Stepwise swaps in a nanobody against a DUF1493 family protein

A phenylalanine on one of the target's helices offered its ring to the starting nanobody, which gathered framework and CDR3 side chains around it. The target was a DUF1493 family protein from Bacteroidota, possibly a single domain of it, and the binder was a 119-residue nanobody. All structures and binding effects described here were inferred by computation, not observed.

Target sequence: MEKEFNELKLFLSEFWSYNITKIKEEYSLDDLGMYGDDKRDFLKAFFEKFDIDSEDMNYEKFCEPEIFNPLSFIFKKMKNEKIKIPINHLVSVIKKRKWFDPT

Starting nanobody: QVQLVESGGGLVQAGGSLRLSCAASGYTDDINLMGWYRQAPGKERELVAGIKLITGRTYYADSVKGRFTISRDNAKNTVYLQMNSLKPEDTAVYYCAATLIGEYNHLYWGQGTQVTVSS

Folding the sequences together gives this model.
């Protein structure tokens, strides 16, 4: 767990300049401010970096459409129907080297 | 806790321009999204524009798209709203807002700055 989590934190720091001391395993990509195309771009880079078989990934389950505005959703306290992806789930995906949906 | 201070509001004639600033202090390394909302008398507060500080990705309400531009400074603790081609309908109190990493559903607010567009 710690090895793969540390590798993922380093990747997040390199990819989006996140402060790795503030990344917690229970955070989702939404908590890191990733929505829509940001989430798609990150996930594609993630699969490439860690050599993940992404055959089973359905981006529409997780990534908001182009017109999504996170500030409107947060302000109106609207329910986001997209499935959240926790950091600890990505750690499990790294260990497996194959995408599977979080539960 | 994060504090947000708006400036740059004022009175302007229709067709004119204003530039709003929002300076953040406290927890600035934790700020994820910043943006501008506005509230006209008798209306609900509405999003105007937002920016993700880390990536620079921007979001706009349809009513201001093409006229307003949100941007950030290099230190990523101040955001700007350049408002061009102002209309009387843009008259409102403009509020800066921010979210923090790890506080998914909570907005922090500034006190607001008045923008008045005369016809």
């Amino acid at each position: 767990m710690e090895k793969e989590f540390n590798e993922l934190k380093l990747f997040l720091s390199e990819f989006w300049s996140y402060n790795i001391t503030k990344i917690k395993e229970e955070y989702s990509l939404d908590d890191l401010g990733m929505y829509g195309d940001d989430k798609r771009d990150f996930l594609k880079a993630f699969f490439e970096k860690f050599d993940i078989d992404s055959e089973d990934m359905n981006y529409e389950k997780f990534c908001e459409p182009e017109i999504f505005n996170p500030l409107s959703f947060i302000f109106k306290k609207m329910k986001n129907e997209k499935i959240k992806i926790p950091i600890n789930h990505l750690v499990s995906v790294i260990k497996k080297r194959k995408w599977f949906d979080p539960t | 806790q994060v504090q947000l201070v708006e400036s740059g509001g004022g009175l302007v004639q229709a067709g004119g321009s204003l530039r709003l600033s929002c300076a953040a202090s406290g927890y600035t390394d934790d700020i994820n999204l910043m943006g501008w909302y506005r509230q006209a008398p008798g209306k609900e507060r509405e999003l105007v524009a937002g920016i993700k500080l880390i990536t620079g990705r921007t979001y706009y309400a349809d009513s201001v798209k093409g006229r307003f531009t949100i941007s950030r400074d290099n230190a990523k603790n101040t955001v700007y709203l350049q408002m061009n081609s102002l209309k009387p309908e843009d008259t409102a109190v403009y509020y800066c807002a921010a979210t923090l990493i790890g506080e998914y559903n909570h907005l922090y607010w500034g006190q607001g700055t008045q923008v008045t567009v005369s016809s």

Residues are numbered sequentially along each chain, without an antibody numbering scheme. The phenylalanine was target F75, which formed a hydrophobic patch with P70, L71 and I74. The target also presented the aromatic W16 and Y18 and the acidic D30, D31, D37, D38 and D41. Each step made one or two swaps in the running best, initially the starting nanobody, and was compared with it.

Step 1 swapped G to R at position 35 in CDR1 and Y to W at position 59 in CDR2, and was predicted to weaken binding. Binder G35 had grazed target L71, and binder Y59 had rested on target N69 and P70. The variant could not be placed reliably on the target, so its contacts were unknown. Either larger side chain may have crowded the interface, and neither was kept.

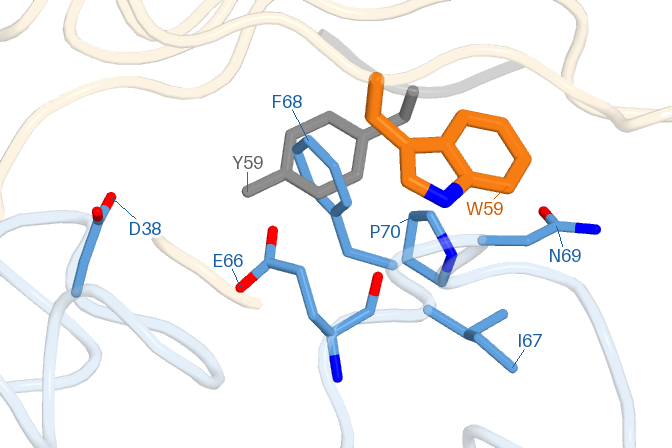
Y to W at position 59 near target N69 and P70, with the old side chain gray, the new one orange and target residues blue. The close-ups each come from a single predicted structure, whose polar contacts are dashed; a bond that most other predictions lack is treated as absent in the text.

Step 2 swapped I to S at position 54 and T to S at position 55, both in CDR2, and predicted affinity stayed about level. Both serines still touched target W16, although position 54 lost target Y18. Smaller side chains seemed tolerable here, but the running best stood.

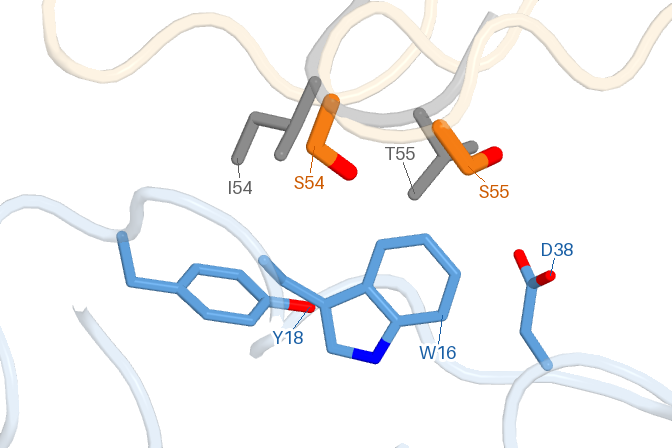
I to S at position 54 and T to S at position 55, with target W16, Y18 and D38.

In step 3, R to K at position 57 in CDR2 was predicted to leave binding much as it was. The arginine had formed salt bridges with target D38 and D41, whereas the lysine held no lasting contact. Those bridges apparently added little, as can happen when water competes for charged groups. The arginine stayed.

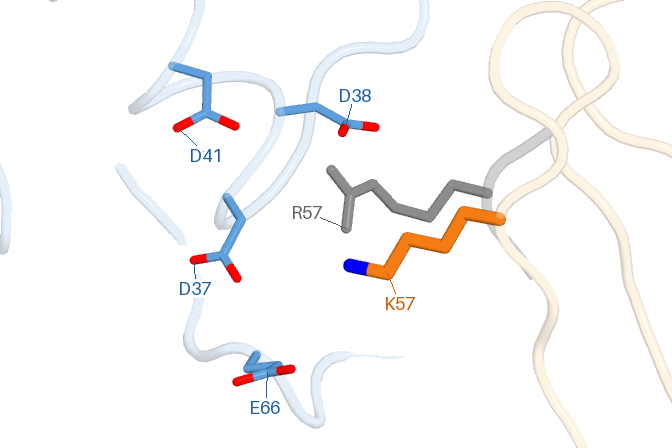
R to K at position 57, with target D37, D38 and D41.

Step 4 tried T to S at position 55 alone, with essentially no change in predicted affinity. The threonine had leaned on target W16, while the serine hydrogen-bonded to target D38. One contact seemed to offset the other, and the swap was not adopted.

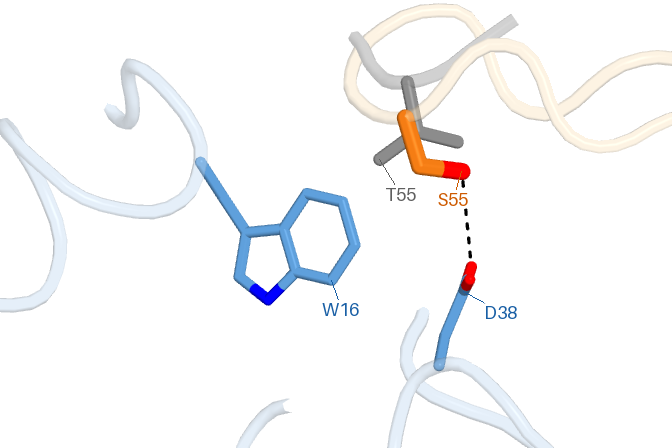
T to S at position 55, with target W16 and D38.

Step 5 combined G to D at position 35 with R to L at position 57, and was predicted to impair binding severely. No dependable complex emerged. The pair removed the salt bridges to target D38 and D41 and put an acid where the glycine had bordered hydrophobic target L71. Since losing the bridges had cost little in step 3, the aspartate was a plausible culprit, but it was never tested alone. Both swaps were dropped.

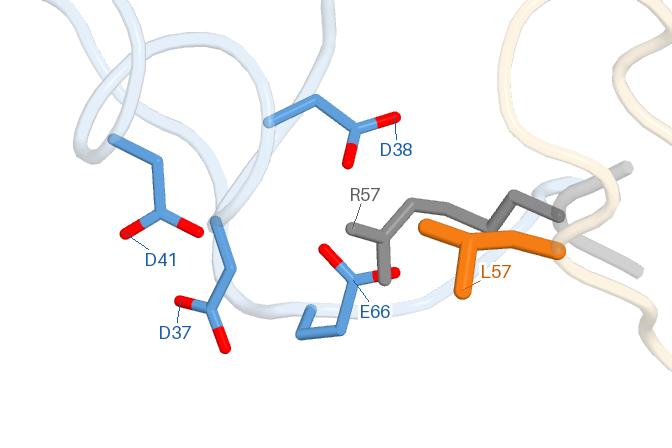
R to L at position 57, with target D37, D38 and D41.

Step 6 swapped L to F at position 33 in CDR1 and K to N at position 52 in CDR2, and predicted affinity increased greatly. The phenylalanine kept the leucine's contacts with target P70 and L71 and also reached target G33 and Y35. The asparagine gave up the lysine's salt bridge to target D38 but preserved the hydrogen bond to the backbone of target G33. Binder T55 now hydrogen-bonded to target D38. A broad ring probably covered this surface better, although the two swaps could not be credited separately. This variant became the running best.

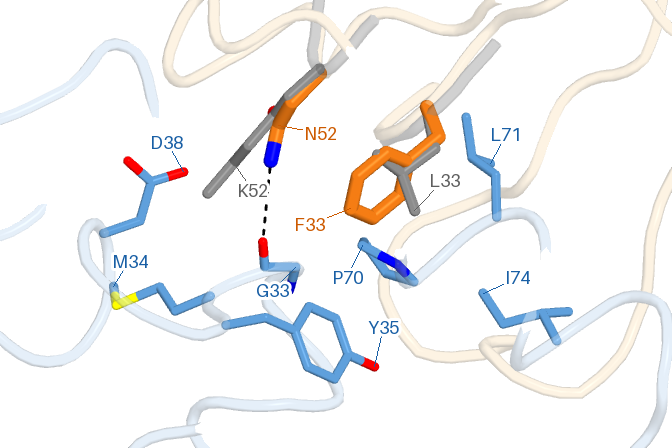
L to F at position 33 and K to N at position 52, with target G33, Y35, D38, P70 and L71.

In step 7, Y to F at position 59 and I to K at position 101 in CDR3 were predicted to weaken binding sharply. The ring at 59 still lay on target N69 and P70. The isoleucine had lightly brushed target Y18, K22, Y27, D31 and L32, while the lysine settled against target Y27. Binder D30 stopped packing against target K22, and binder G102 lost its backbone hydrogen bond to target D31. A positive charge near target K22 may have disturbed the loop, though the missing tyrosine hydroxyl could also have mattered. The pair was discarded.

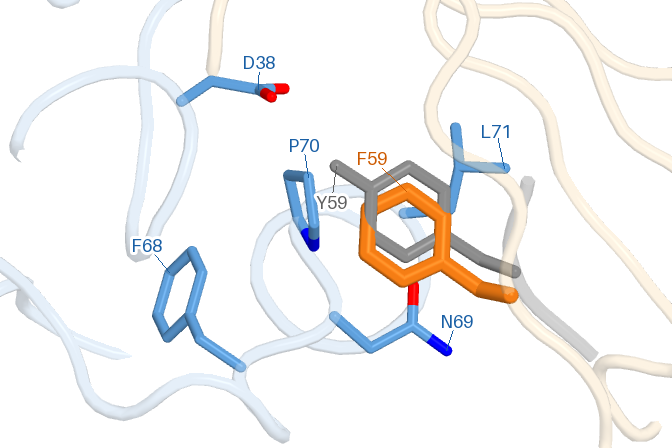
Y to F at position 59, with target N69, P70 and L71.

Step 8 repeated I to S at position 54 and T to S at position 55 on the new running best, and predicted affinity decreased. Position 54 again lost target Y18, while S55 kept the threonine's hydrogen bond to target D38. New polar contacts from binder N52 to target D38 and binder R57 to target D41 evidently did not compensate, and the serines were not kept. A pair that was neutral in one background had become costly in another.

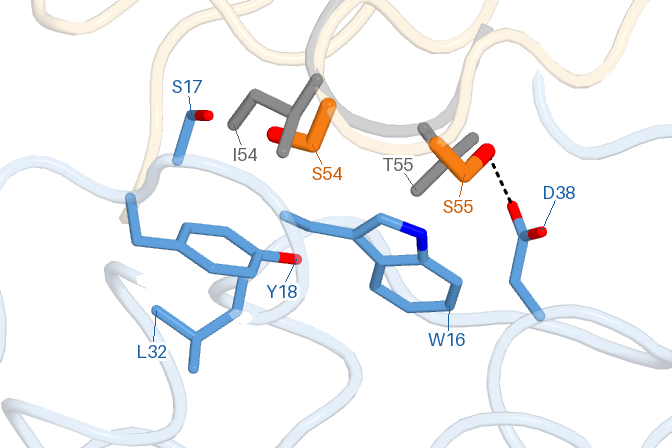
I to S at position 54 and T to S at position 55, with target W16, Y18, L32 and D38.

Step 9, F to S at position 33 with R to N at position 57, was predicted to impair binding. The ring's spread across target G33, Y35, P70 and L71 shrank to a glancing touch on L71. At 57, a neutral hydrogen bond replaced the salt bridge to target D38. The lost packing seemed the likelier cause, given the earlier tolerance at 57. The running best was unchanged.

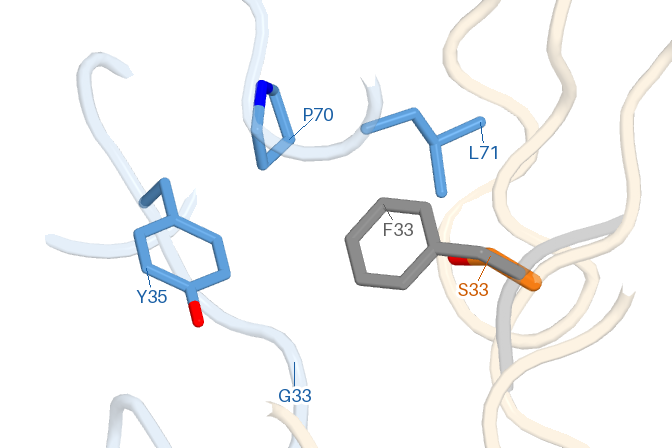
F to S at position 33, with target G33, Y35, P70 and L71.

Step 10 swapped G to T at position 50 in CDR2, and predicted affinity decreased steeply. The threonine pressed on target L71, which the glycine had only skimmed. Despite some new contacts elsewhere, binder L47 lost target L71, binder Y59 lost target P70, and the backbone bond from binder G102 to target D31 disappeared. The glycine, which was retained, probably left room for the target to seat against its neighbours.

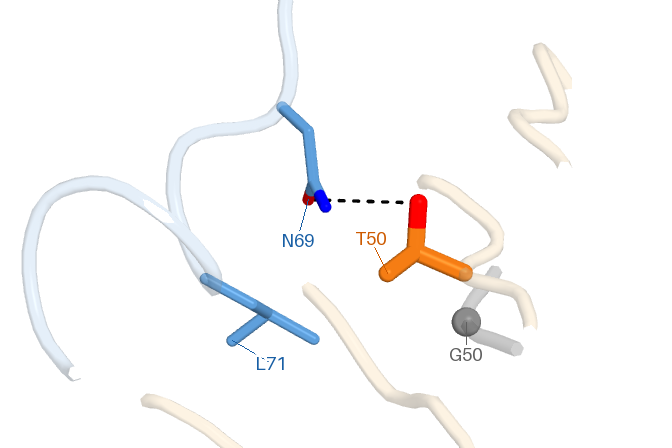
G to T at position 50, with target N69 and L71.

Step 11 paired G to H at position 50 with R to V at position 57, and was predicted to weaken binding greatly. The histidine met target L71, and the valine gave up target D38 for a faint contact with target W16. The nanobody shifted on the target, breaking the salt bridge from binder D30 to target K22 and parting binder F33 from target Y35. This fitted crowding at 50, though the valine may have contributed. Neither swap went forward.

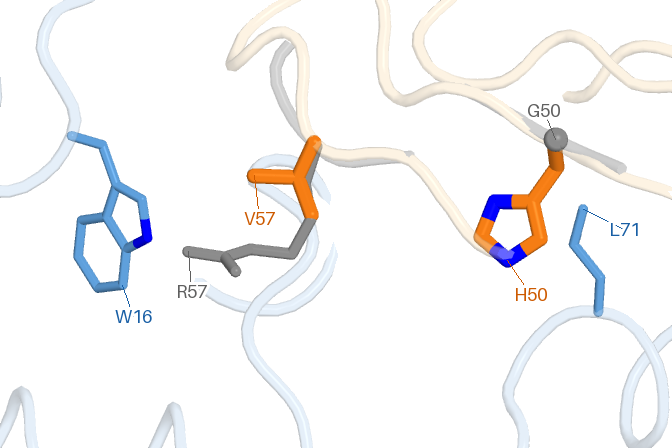
G to H at position 50 and R to V at position 57, with target W16 and L71 and the old binder overlaid on the new pose.

With T to R at position 55 and Y to I at position 59, step 12 brought a large decrease in predicted affinity. The threonine had contacted target W16 and D38, and the tyrosine target N69 and P70. The variant had no trustworthy placement, so contacts could not explain the result, and it was set aside.

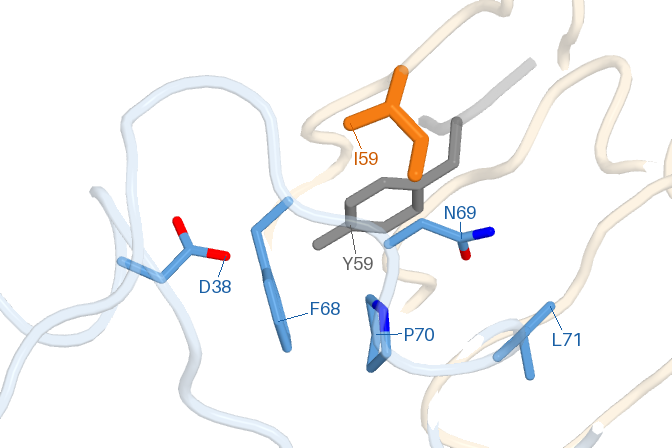
Y to I at position 59, with target N69, P70 and L71.

Step 13 swapped G to F at position 50 and I to V at position 101, and was predicted to impair binding. The phenylalanine reached target L71 and F75, and the valine lay against target Y27 and D31. The nanobody shifted, however, and binder D30 lost target K22 while binder N52 lost its bond to target G33. Even a hydrophobic side chain at 50 seemed to gain local packing at the expense of the wider fit. The running best stood.

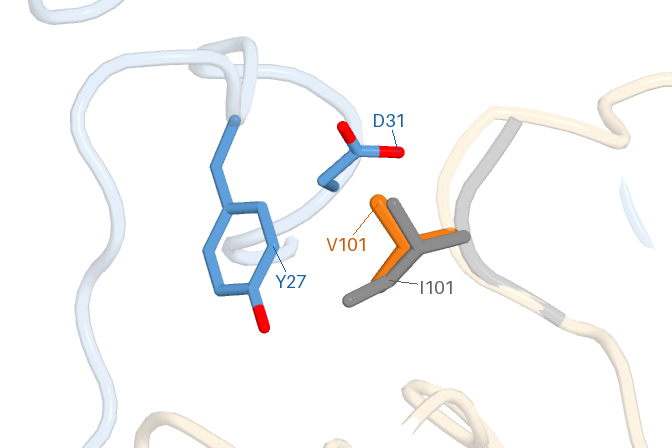
I to V at position 101, with target Y27 and D31 and the old binder overlaid on the new pose.

In step 14, Y to V at position 59 was predicted to weaken binding. The valine still touched target N69 but no longer reached P70. Aromatic rings often stack well on proline, and this lone swap suggested that the tyrosine's reach was useful. The tyrosine stayed.

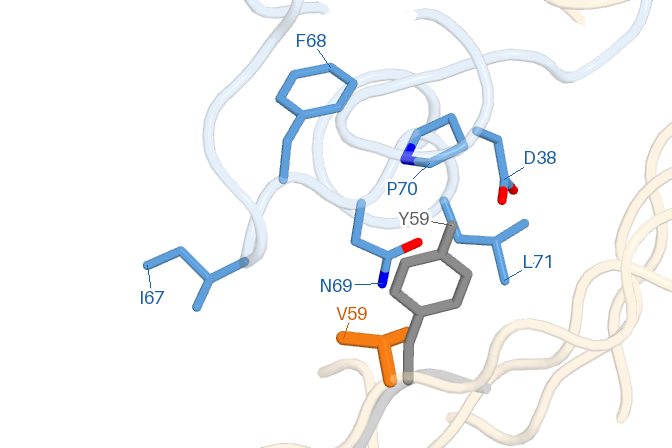
Y to V at position 59, with target N69 and P70.

Step 15 swapped I to H at position 54 and Y to H at position 104 in CDR3, and was predicted to strengthen binding. Binder H54 held target Y18 but not W16. Where the tyrosine had only packed on target D31, binder H104 hydrogen-bonded to it and also touched target D30. Binder N32 gained a bond to the backbone of target D31 and packing on target L32 and G33. A compact hydrogen-bond donor plausibly suited these acids, though neither histidine was tested alone. Both entered the running best.

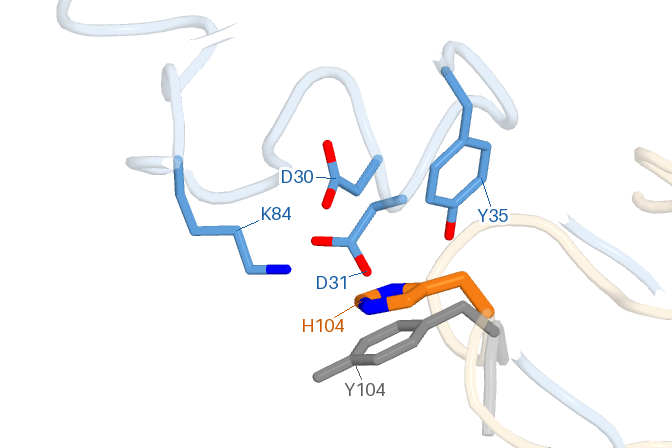
Y to H at position 104, with target D30, D31 and Y35.

Step 16 returned to T to S at position 55, and predicted affinity increased. The serine kept the contact with target W16 and the hydrogen bond to target D38 while no longer packing against that acid, and binder R57 gained contact with target D37. These small changes did not fully explain the gain. Since the swap had been neutral in step 4, its value apparently depended on the swaps adopted since. It was carried forward.

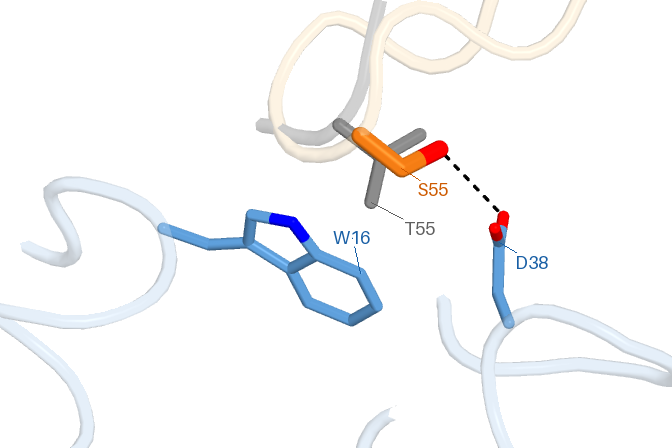
T to S at position 55, with target W16 and D38.

Step 17, N to F at position 32 in CDR1 with G to I at position 102 in CDR3, was predicted to impair binding heavily. The phenylalanine touched target G33 but lost target L32 and the asparagine's bond to the backbone of target D31. The isoleucine kept the glycine's backbone bond and added contact with target Y27. Binder F33 and N52 both lost their hold on target G33, suggesting that the extra bulk disrupted a close fit along the target's backbone. Neither swap was kept.

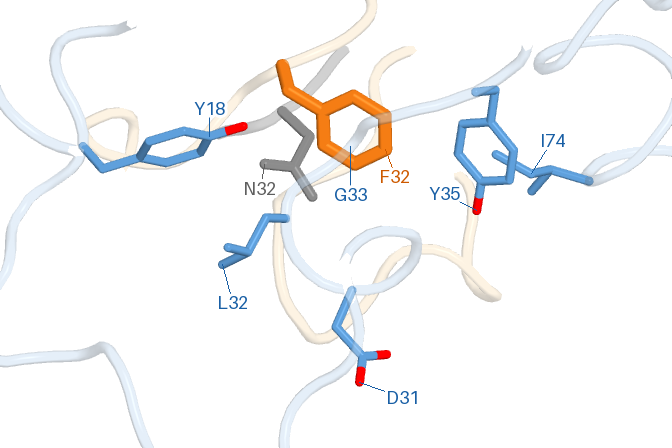
N to F at position 32, with target D31, L32 and G33.

Step 18 swapped H to A at position 54 and H to D at position 104, and predicted affinity decreased markedly. The histidine at 54 had by then been touching both target W16 and Y18, and the alanine kept only Y18. The aspartate replaced a hydrogen bond to target D31 with a nearby like charge, and binder N32 lost its packing on target L32 and G33. Repulsion was a likely cause, perhaps compounded by the smaller side chain at 54. The histidines stayed.

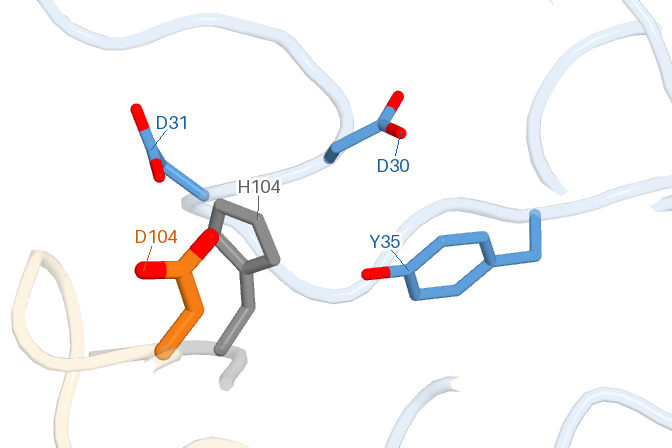
H to D at position 104, with target D30, D31 and Y35.

In step 19, L to R at position 107 in CDR3 was predicted to weaken binding drastically. The leucine had nestled against target I74 and F75, and with arginine no reliable complex was found. Burying a charge against this hydrophobic patch would probably be costly, and the swap was rejected.

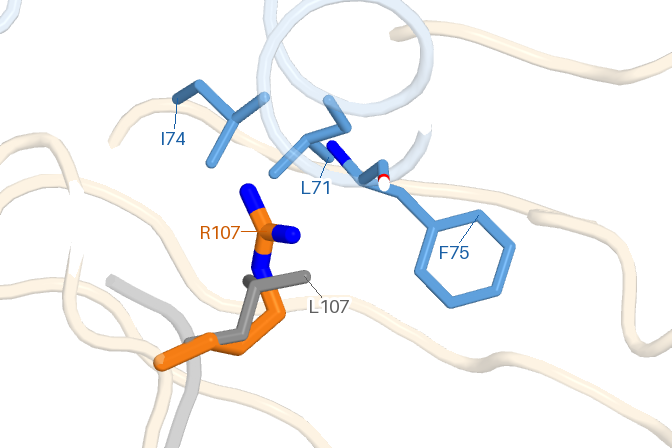
L to R at position 107, with target L71, I74 and F75 and the variant overlaid on the earlier pose.

The design from step 16 was the best overall, with a confidently modelled interface and much higher predicted affinity than the start. It carried L to F at position 33, K to N at position 52, I to H at position 54, T to S at position 55 and Y to H at position 104.

Final nanobody: QVQLVESGGGLVQAGGSLRLSCAASGYTDDINFMGWYRQAPGKERELVAGINLHSGRTYYADSVKGRFTISRDNAKNTVYLQMNSLKPEDTAVYYCAATLIGEHNHLYWGQGTQVTVSS

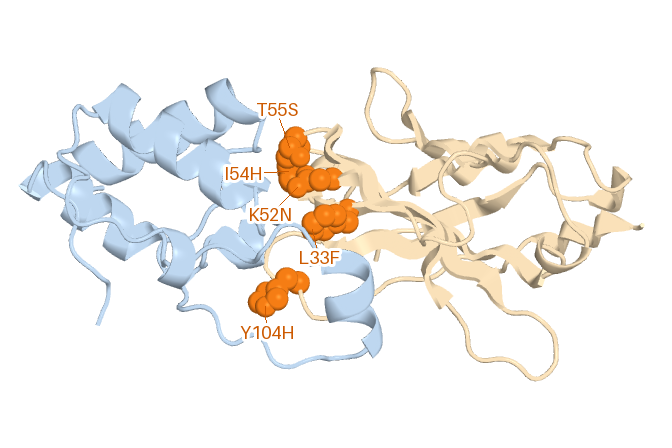
The final complex, with the target pale blue, the binder pale orange and the side chains that differ from the start as orange spheres.

For this target, the predictions favored hydrophobic cover over the patch from P70 to F75. That meant aromatic rings at binder positions 33 and 59 and leucine at 107, alongside the untested framework residues Y37, R45, L47 and W109. They also favored glycine at binder positions 35 and 50, apparently to leave room for target L71, although 35 was only ever changed together with another position.

Along the acidic stretch, the predictions favored compact hydrogen-bonding side chains on the binder: asparagine at 32 and 52, serine at 55 and histidine at 104. These were supported by histidine at 54 against target W16 and Y18, isoleucine at 101, and the backbone bond from glycine at 102. The salt bridges from binder R57 seemed less important. The predictions argued against added bulk at 50, a charge at 107 and, less certainly because the swaps came in pairs, an acid at 104, a lysine at 101 or large side chains at 32, 35 and 102.